# Reading a Binding Site Edit by Edit: A Minibinder on an M23 Metallopeptidase

One tyrosine gives this site its character. It stands on a strand among apolar neighbours, offering a flat ring to pack against and a hydroxyl that can hydrogen-bond, so a binder can approach it in two ways. The target is an M23 family metallopeptidase from *Chryseobacterium*, perhaps a single domain of it; the binder is a small helical protein.

Target sequence: MQSNNGIFSHNDDYSRYAVDFNMKTGDTITSADDGFVVGVIKDYEYGGNDRKWRDYANYITIYHPESGLFTQYVHLKKDGSFVKVGDAVKRNQPIGLSGATGFASGEHLHFNVLIPEKGKTLKSVPFSFENNLSSQSLKKNMKVTKK

Starting binder: MEFDIEEEIEKFVKEFKEKGMTEEDLIKWMIELAKELQEENPDDNEKYQEYLWELLAFFNNLMQEYFPQ

Modelled complex:
């Protein structure tokens, strides 16, 4: 499992509080809250436990108006998004399929909650799940709030 | 002409100040511009990602400045 640091550009707080969930390629990922899809990268095919793959992960980014937070769902399989930029989504709506693209030691979902920091850098923030579930057990029917 | 994220931001800021835009208007603008970024950069994920991160950072700055929680 990857740590909370360094999933994309690493050296920054992009992934400090991110969590990895054990999932198999093709497992369904759902949105953590109501929101709007603002980013989709879906066409990378490969990954591995080598930093050369750092910039080649597929992912979905969703903005959540109620909390003001962004969530990211990383390491999706090639063409594994069910959504496109501009789509509205509801909490627990299926949005894509997990995989192992990018810098990953294996099949898992890397889940991150972000607030963009002034300037160019997104910042990972601490979060909790409403259902008293650990962040390591994120699955269907979960809602995320900023601590 | 090439897409220019800074020019689009400048246009929006001018309109935002002139019209007294709402929080909902700012969210709509971010979403529409994110769609345009993807459409203008269909084969260059690096460029798309760079512009998208800049957009999201700018959006968050405006939200914090004008519509703080």
């Amino acid at each position: 499992m990857q740590s909370n640091n360094g999933i994309f550009s690493h050296n920054d707080d992009y992934s400090r509080y991110a969590v990895d969930f054990n999932m198999k390629t093709g497992d369904t990922i759902t949105s953590a809250d109501d929101g709007f899809v603002v980013g989709v990268i879906k066409d990378y095919e490969y990954g591995g436990n080598d930093r050369k793959w750092r910039d080649y992960a597929n992912y979905i980014t969703i903005y959540h108006p109620e909390s003001g937070l962004f969530t990211q769902y990383v390491h999706l399989k090639k063409d594994g998004s069910f959504v496109k930029v501009g789509d509205a989504v509801k909490r627990n709506q299926p949005i894509g399929l997990s995989g192992a693209t990018g810098f990953a030691s294996g099949e898992h979902l890397h889940f991150n909650v972000l607030i963009p920091e002034k300037g160019k850098t997104l910042k990972s923030v601490p979060f909790s799940f409403e259902n008293n579930l650990s962040s390591q057990s994120l699955k269907k029917n979960m809602k995320v709030t900023k601590k | 002409m090439e897409f220019d994220i800074e020019e689009e931001i400048e246009k929006f800021v001018k309109e935002f100040k002139e019209k007294g835009m709402t929080e909902e208007d700012l969210i709509k603008w971010m979403i529409e511009l994110a769609k345009e970024l993807q459409e203008e950069n269909p084969d260059d994920n690096e460029k798309y990602q760079e512009y998208l991160w800049e957009l999201l950072a700018f959006f968050n700055n405006l939200m914090q400045e004008y519509f703080p929680q």

The tyrosine is the target's Tyr63. Near it lie the target's Phe36, Val38 and Phe70, and the strand edge at Val40 and Ile41. Binder helix 2 brings Ile27, Met30, Ile31, Ala34 and Gln38 to this surface; helix 3 brings Tyr48, Gln49, Leu52, Trp53, Leu56, Phe59 and Asn60.

All structures and binding effects here are computed by a model, not measured. Each mutant is compared with the incumbent, the best design so far.

## p.Ala57Ser and p.Phe59Ser

Both edits fall on helix 3. In the incumbent, Ala57 packs on the target's Lys120, and Phe59 on Tyr63 and Phe70. Introducing the pair into the binder is predicted to keep its affinity for the target about the same, so the incumbent stays. Ser57 hydrogen-bonds to the backbone of Lys120, while Ser59 makes no lasting contact. Binder Met63 now reaches Tyr63, which may offset the lost ring.

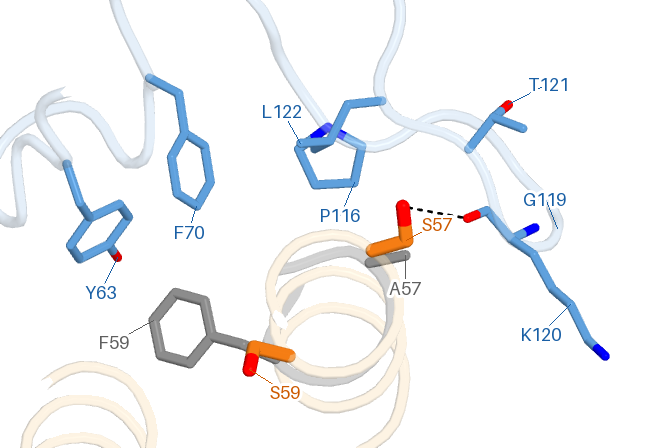
Binder edits p.Ala57Ser and p.Phe59Ser near target Tyr63, Phe70 and Lys120, with old side chains gray, new ones orange and target residues blue. These views use one predicted model apiece and draw its polar contacts as dashes; the text goes by what most predictions agree on, which may be fewer bonds.

## p.Ala34Glu and p.Asn60Lys

Ala34 packs on the target's Val38 from helix 2. Asn60, on helix 3, packs on Pro116 and hydrogen-bonds to its backbone. Following both edits, the modelled complex shows badly impaired binding, and the incumbent stays. Glu34 touches Val38 and Val85, and Lys60 keeps only the packing on Pro116. A likely reason is that Glu34 sets a charge against apolar valines, though the lost hydrogen bond may count too.

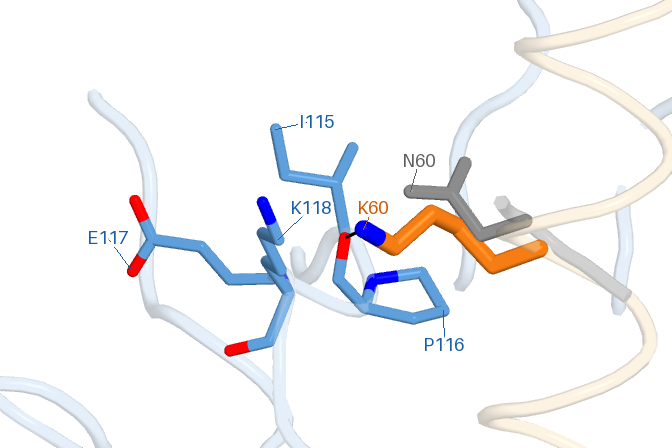
Binder edit p.Asn60Lys beside target Pro116 and Lys118.

## p.Leu56Glu and p.Asn60Leu

Let's talk about two neighbours on helix 3. Leu56 packs on the target's Val38 and Phe70; Asn60 holds Pro116 as before. Together, the edits are predicted to hurt binding to the target, and the incumbent stays. Glu56 keeps Phe70 but loses Val38, while Leu60 spreads over Phe70, Pro116 and Leu122. The extra apolar contact does not rescue the mutant, probably because a charged Glu56 suits this greasy patch poorly.

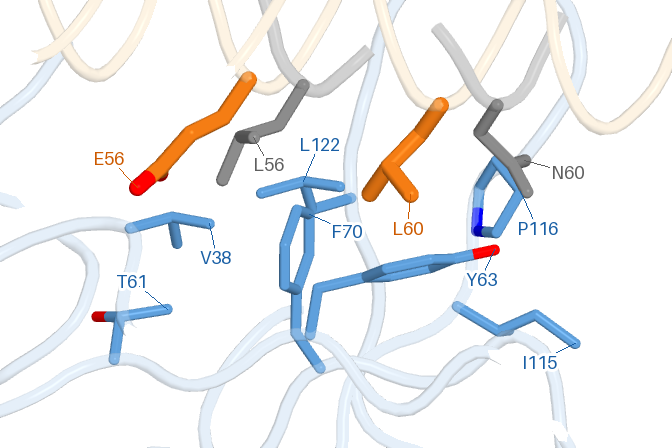
Binder edits p.Leu56Glu and p.Asn60Leu around target Val38, Phe70, Pro116 and Leu122.

## p.Leu56Phe and p.Phe59Tyr

Here Leu56, on Val38 and Phe70, gains a ring, and Phe59, on Tyr63 and Phe70, gains a hydroxyl. Introducing these edits into the binder is predicted to leave its affinity for the target about where it was; the incumbent is retained. Phe56 reaches Val38, Thr61, Phe70 and Leu122, and Tyr59 hydrogen-bonds to Tyr63. Binder Met30 and Leu52, however, both lose Val38, which may cancel the gains.

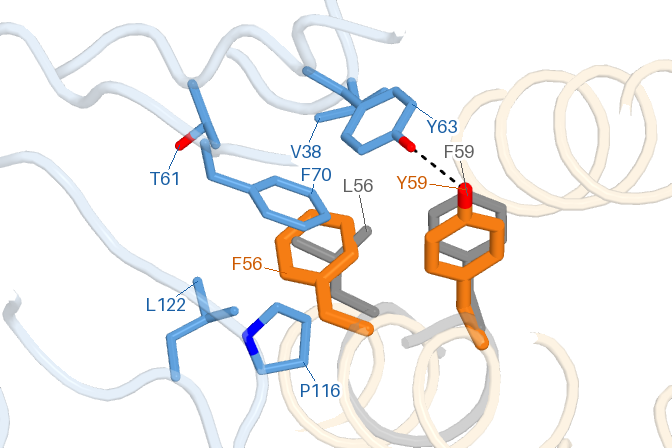
Binder edits p.Leu56Phe and p.Phe59Tyr near target Val38, Tyr63, Phe70 and Leu122.

## p.Tyr48Val, p.Leu52Tyr and p.Phe59Ala

Three helix 3 residues change: Tyr48, which packs on the target's Ile41; Leu52, on Val38; and Phe59, on Tyr63 and Phe70. Following these edits, the complex shows severely impaired binding in the prediction, and the incumbent stays. The model finds no placement it trusts, so new contacts cannot be read. Changing the size of three packing residues at once may spoil the fit, but no single edit can be blamed.

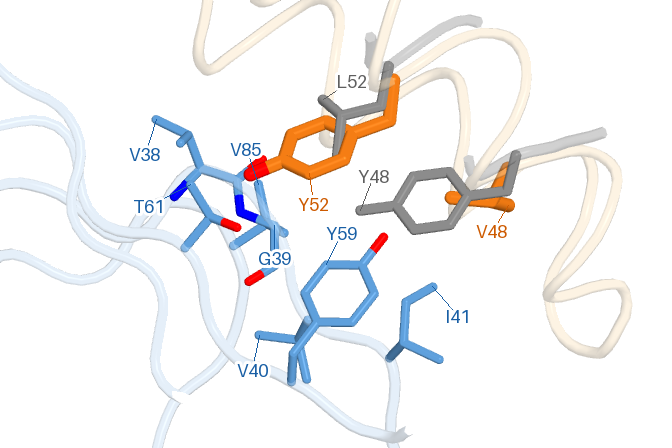
Binder edits p.Tyr48Val and p.Leu52Tyr beside target Val38 and Ile41.

## p.Gln38Ile and p.Phe59Ile

Gln38, on helix 2, packs on the target's Val85 and hydrogen-bonds to the backbone of Val40. Phe59 again covers Tyr63 and Phe70. Let's talk about turning both into isoleucine: the prediction is that it hurts binding to the target, and the incumbent stays. The binder shifts, and neither isoleucine keeps a lasting contact. Gln49 picks up a hydrogen bond to Val40's backbone, but Met30 loses Val38 and Tyr63. Isoleucine's side chain cannot hydrogen-bond, a plausible part of the loss.

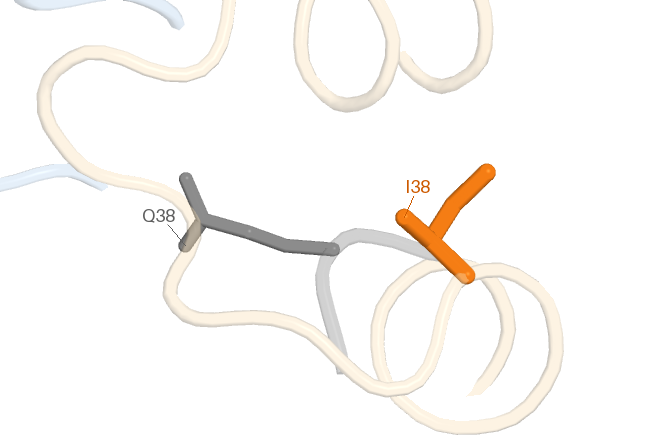
Binder edit p.Gln38Ile, with the old binder laid onto the new pose and no target residue close enough to be drawn.

## p.Met30Ala and p.Phe59Leu

Met30 packs on the target's Val38 and Tyr63 from helix 2, and Phe59 on Tyr63 and Phe70 from helix 3. Introducing this pair into the binder lowers its predicted affinity for the target; the incumbent stays. Ala30 makes no lasting contact, and Leu59 holds only Phe70. Alanine is probably too short to replace methionine, leaving Tyr63 less covered.

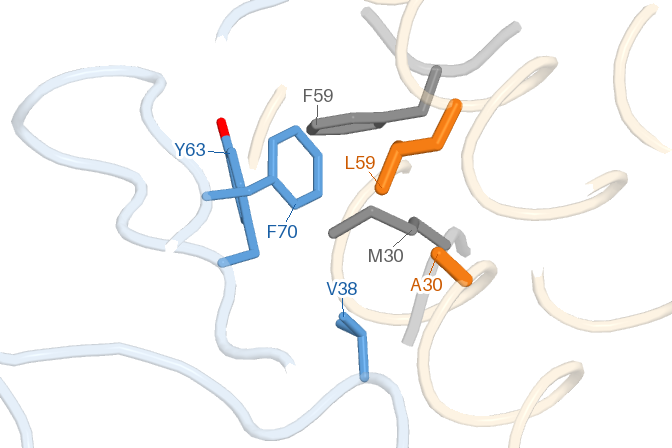
Binder edits p.Met30Ala and p.Phe59Leu near target Val38, Tyr63 and Phe70.

## p.Gln49Val, p.Phe59Leu and p.Asn60His

Gln49, on helix 3, packs on the target's Ile41 and Tyr59 and hydrogen-bonds to Tyr59. Phe59 and Asn60 keep their roles at Tyr63, Phe70 and Pro116. Following the triple edit, the complex shows much poorer binding in the model, and the incumbent stays. Val49 retains Ile41 alone, Leu59 has no lasting contact, and His60 hydrogen-bonds to the backbone of Gly68. Valine cannot restore the hydrogen bond to Tyr59, a likely contributor.

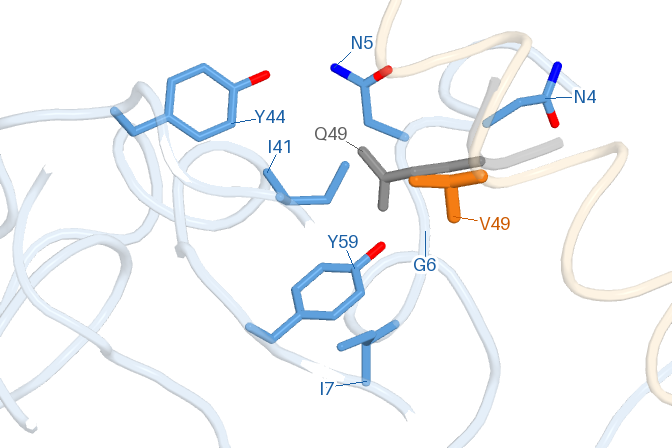
Binder edit p.Gln49Val beside target Ile41 and Tyr59.

## p.Ile31Leu, p.Gln49His and p.Leu56Asp

Ile31, on helix 2, packs on the target's Phe36 and Gly86; Gln49 serves Ile41 and Tyr59; Leu56 serves Val38 and Phe70. Let's talk about changing all three. The prediction is that it hurts binding to the target badly, so the incumbent stays. No trustworthy placement emerges, and the new contacts remain unknown. Asp56 would put a charge in an apolar patch, which may weigh most, but the mutant does not isolate it.

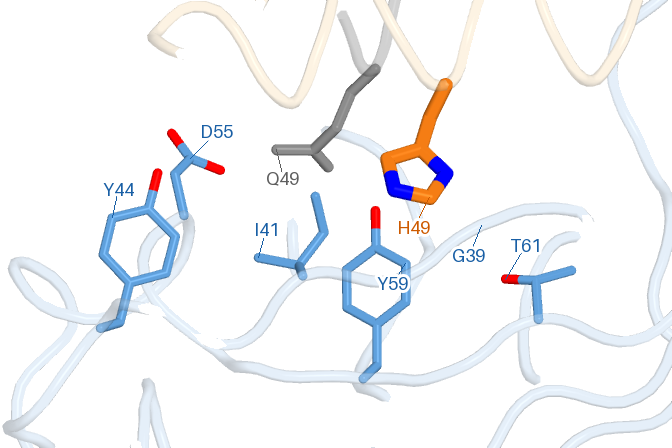
Binder edit p.Gln49His near target Ile41 and Tyr59.

## p.Lys35Tyr and p.Tyr48Glu

Lys35, on helix 2, packs on the target's Val85 and Gly86, and Tyr48, on helix 3, on Ile41. Introducing both edits into the binder is predicted to lower its affinity for the target, and the incumbent stays. Tyr35 only skims Val85, while Glu48 grazes Val40 and Ile41. Gln38 also loses its hydrogen bond to Val40's backbone. A charged Glu48 is probably a poor partner for apolar Ile41.

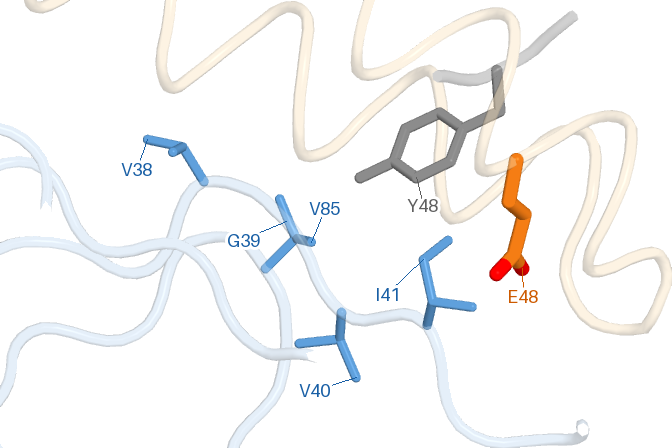
Binder edit p.Tyr48Glu beside target Val40 and Ile41.

## p.Ile31Leu and p.Asn61Asp

Ile31 packs on the target's Phe36 and Gly86. Asn61, on helix 3, packs on Lys118 and hydrogen-bonds to its backbone. Following these two edits, the complex shows improved predicted binding, and the mutant becomes the incumbent. Yet the contacts shrink: Leu31 keeps only Phe36, Asp61 only packs on Lys118, and Ala34 loses Val38. They do not explain the gain, although the opposite charges of Asp61 and Lys118 may help.

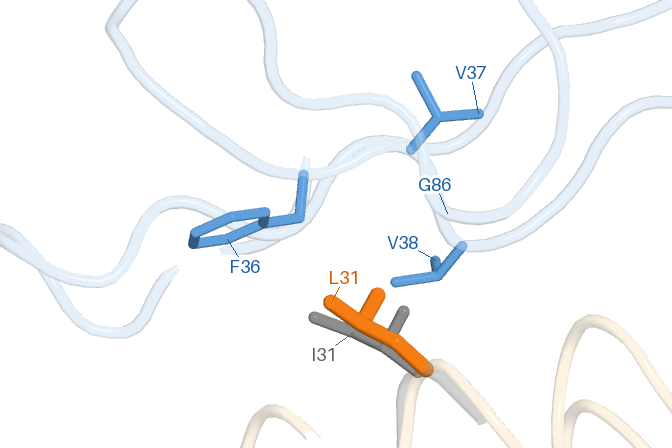
Binder edit p.Ile31Leu near target Phe36 and Gly86.

## p.Leu31Met, p.Pro42Ile and p.Phe59His

Leu31 now packs on the target's Phe36; Pro42, in a loop, has no lasting contact; Phe59 packs on Tyr63 and Phe70. Let's talk about replacing all three. It is expected to hurt binding to the target severely, and the incumbent stays. Met31 covers Phe36 and Gly86, Ile42 still touches nothing lasting, and His59 keeps Tyr63 but not Phe70. These modest changes do not account for so large a fall.

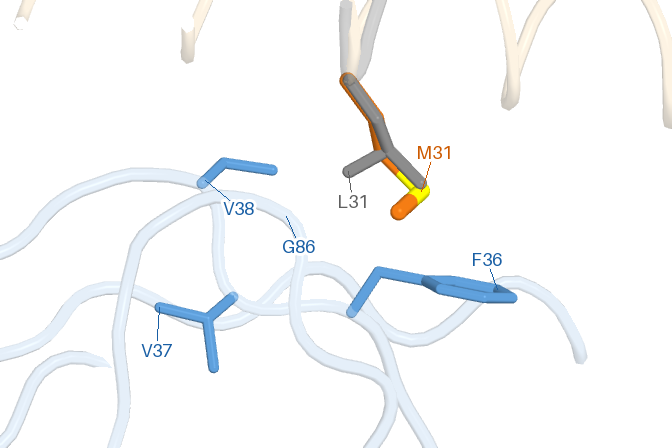
Binder edit p.Leu31Met near target Phe36 and Gly86.

## p.Leu31Gln and p.Glu46Tyr

Leu31 packs on the target's Phe36, while Glu46, at the start of helix 3, has no lasting contact. Introducing the pair into the binder raises its predicted affinity for the target, and the mutant becomes the incumbent. The binder shifts. Gln31 keeps Phe36 and hydrogen-bonds to the backbone of Gly86; Tyr46 brushes Ile41 and Tyr59; Gln49 gains a hydrogen bond to Val40's backbone. Added polar contacts may explain the gain, but neither edit is isolated.

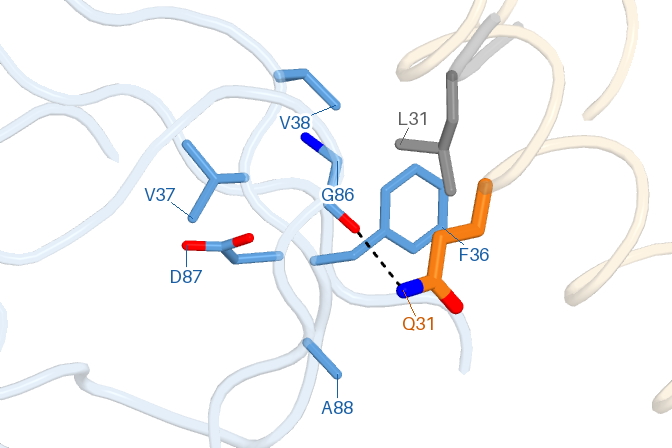
Binder edit p.Leu31Gln near target Phe36 and Gly86.

## p.Gln38Lys, p.Asn60Thr and p.Gln69Asn

In the shifted incumbent, Gln38 packs on the target's Val85, Asn60 packs on and hydrogen-bonds to Tyr63, and the terminal Gln69 has no lasting contact. Following the three edits, the modelled complex shows drastically impaired binding; the incumbent stays. The binder moves again. Lys38 grazes Val40, Thr60 packs on Phe70 and Pro116, and Asn69 stays idle. Lost hydrogen bonds from Asn60, Gln49 and Trp53 probably contribute.

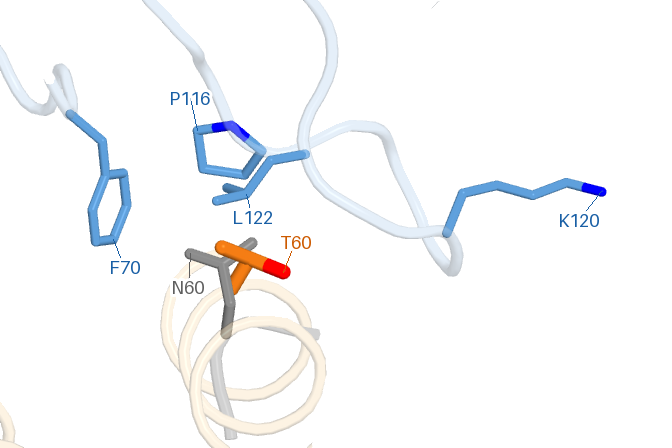
Binder edit p.Asn60Thr near target Phe70 and Pro116, with the old binder laid onto the new pose.

## p.Tyr46Arg, p.Gln49Arg and p.Asn60Thr

Tyr46 brushes the target's Ile41 and Tyr59. Gln49 packs on Gly39 and hydrogen-bonds to Tyr59 and Val40's backbone, and Asn60 engages Tyr63. Let's talk about changing all three: the model expects it to hurt binding to the target severely, and the incumbent stays. With no reliable placement, the new contacts are unreadable. Arg49 is longer and charged, so it may not fit where glutamine did.

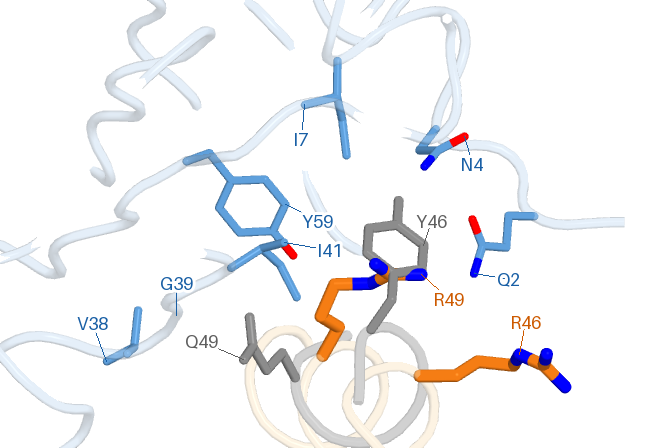
Binder edits p.Tyr46Arg and p.Gln49Arg near target Ile41 and Tyr59, with the mutant laid onto the earlier pose.

## p.Gln49Tyr, p.Leu52Lys and p.Ala57Lys

Gln49 keeps its hydrogen bonds to the target's Tyr59 and Val40, Leu52 packs on Val38, and Ala57 now packs on Pro116. Introducing these edits into the binder sharply lowers its predicted affinity for the target, and the incumbent stays. Again no dependable placement appears. Lys52 would bring a charge to apolar Val38, a probable penalty, though the three effects cannot be separated.

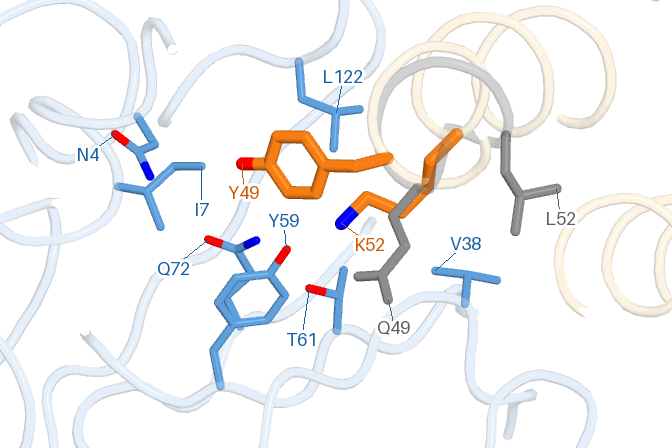
Binder edits p.Gln49Tyr and p.Leu52Lys near target Val38 and Tyr59, with the mutant laid onto the earlier pose.

## p.Gln38Lys, p.Tyr46Arg and p.Met63Arg

Gln38 packs on the target's Val85, Tyr46 brushes Ile41 and Tyr59, and Met63, late in helix 3, barely meets Tyr63. Following this triple edit, the complex shows improved binding in the prediction, and the mutant becomes the incumbent. Lys38 packs on Lys84 and Val85, and Arg46 on Phe8 and Tyr59. Arg63 packs on Pro65 and hydrogen-bonds to its backbone and to Tyr63. The long, polar arginines probably help by adding contacts, but the edits' shares are unknown.

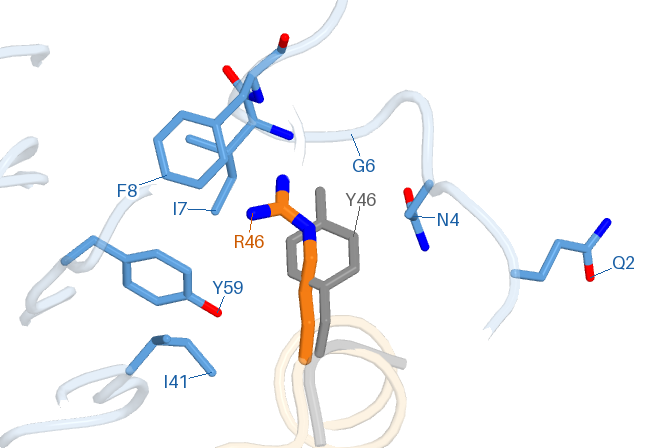
Binder edit p.Tyr46Arg near target Phe8, Ile41 and Tyr59.

## p.Glu50Ser, p.Glu54Gln and p.Ala57Glu

On helix 3, Glu50 grazes the target's Gly6 and Ile7, Glu54 packs on Thr121, and Ala57 packs on Pro116. Let's talk about changing all three. It is predicted to hurt binding to the target greatly, and the incumbent stays. The binder shifts; Ser50 and Gln54 make no lasting contact, and Glu57 only grazes Lys120. Gln31 also loses its hydrogen bond to Gly86's backbone. Losing polar and packing contacts together may explain the fall.

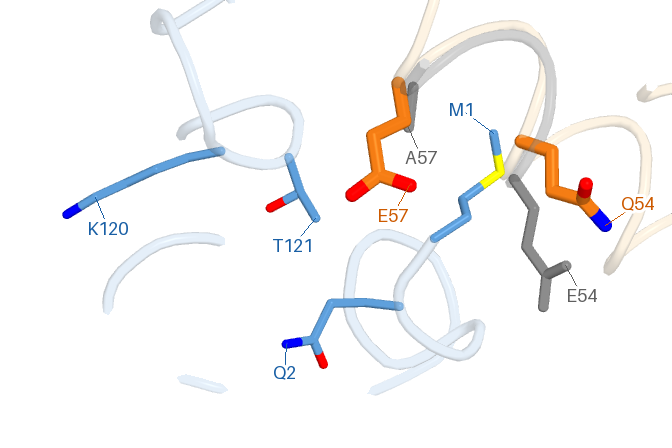
Binder edits p.Glu54Gln and p.Ala57Glu near target Lys120 and Thr121, with the old binder laid onto the new pose.

## The best design

The best design is the mutant carrying Lys38, Arg46 and Arg63, along with the earlier Gln31 and Asp61. It is predicted to bind far better than the starting binder, with a confidently modelled interface.

Best binder: MEFDIEEEIEKFVKEFKEKGMTEEDLIKWMQELAKELKEENPDDNRKYQEYLWELLAFFNDLRQEYFPQ

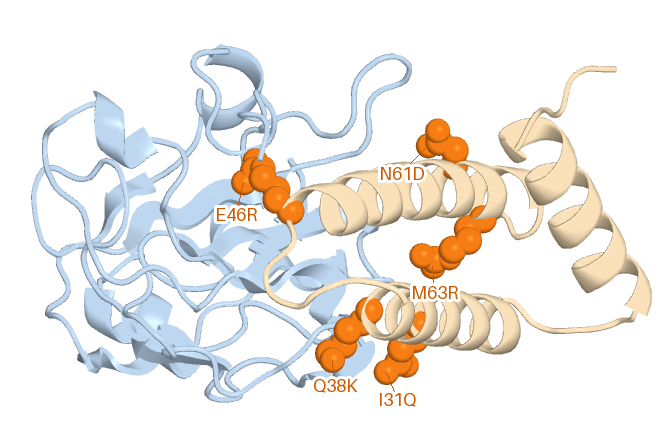
The whole final complex, with the target pale blue, the binder pale orange and the side chains that differ from the start shown as orange spheres.

## What this target wants from a binder

The predictions favor an apolar core edged with well-placed polar groups. Binder Trp53, never edited, sits at its centre, packing on the target's Val38, Tyr59 and Phe70, among others. Leu52 and Leu56 support it. Position 56 tolerates phenylalanine in one pair, while mutants with an acid there do worse. Met30 seems worth keeping, and Ala34 is better left small and uncharged.

Around that core, hydrogen bonds matter. Gln49 reaches Tyr59 and Val40's backbone, and every mutant that replaces it fares far worse, always with other edits present. Asn60 meets Tyr63, and no replacement there wins. Gln31 pairs packing on Phe36 with a hydrogen bond to Gly86.

At the rim, the predictions favor long, polar side chains: Arg46 over Phe8 and Tyr59, and Arg63 at Tyr63 and Pro65. Lys38 is less certain, since it appears in both a losing and a winning mutant and lies near the like-charged Lys84. Asp61 suits the neighbourhood of Lys118, though its own share is untested.

Position 59 teaches caution: serine or tyrosine there can leave predicted binding unchanged, yet other replacements come with losses. What to avoid is clearer: charges facing Val38, and wholesale changes to the helix 3 residues that hold the core.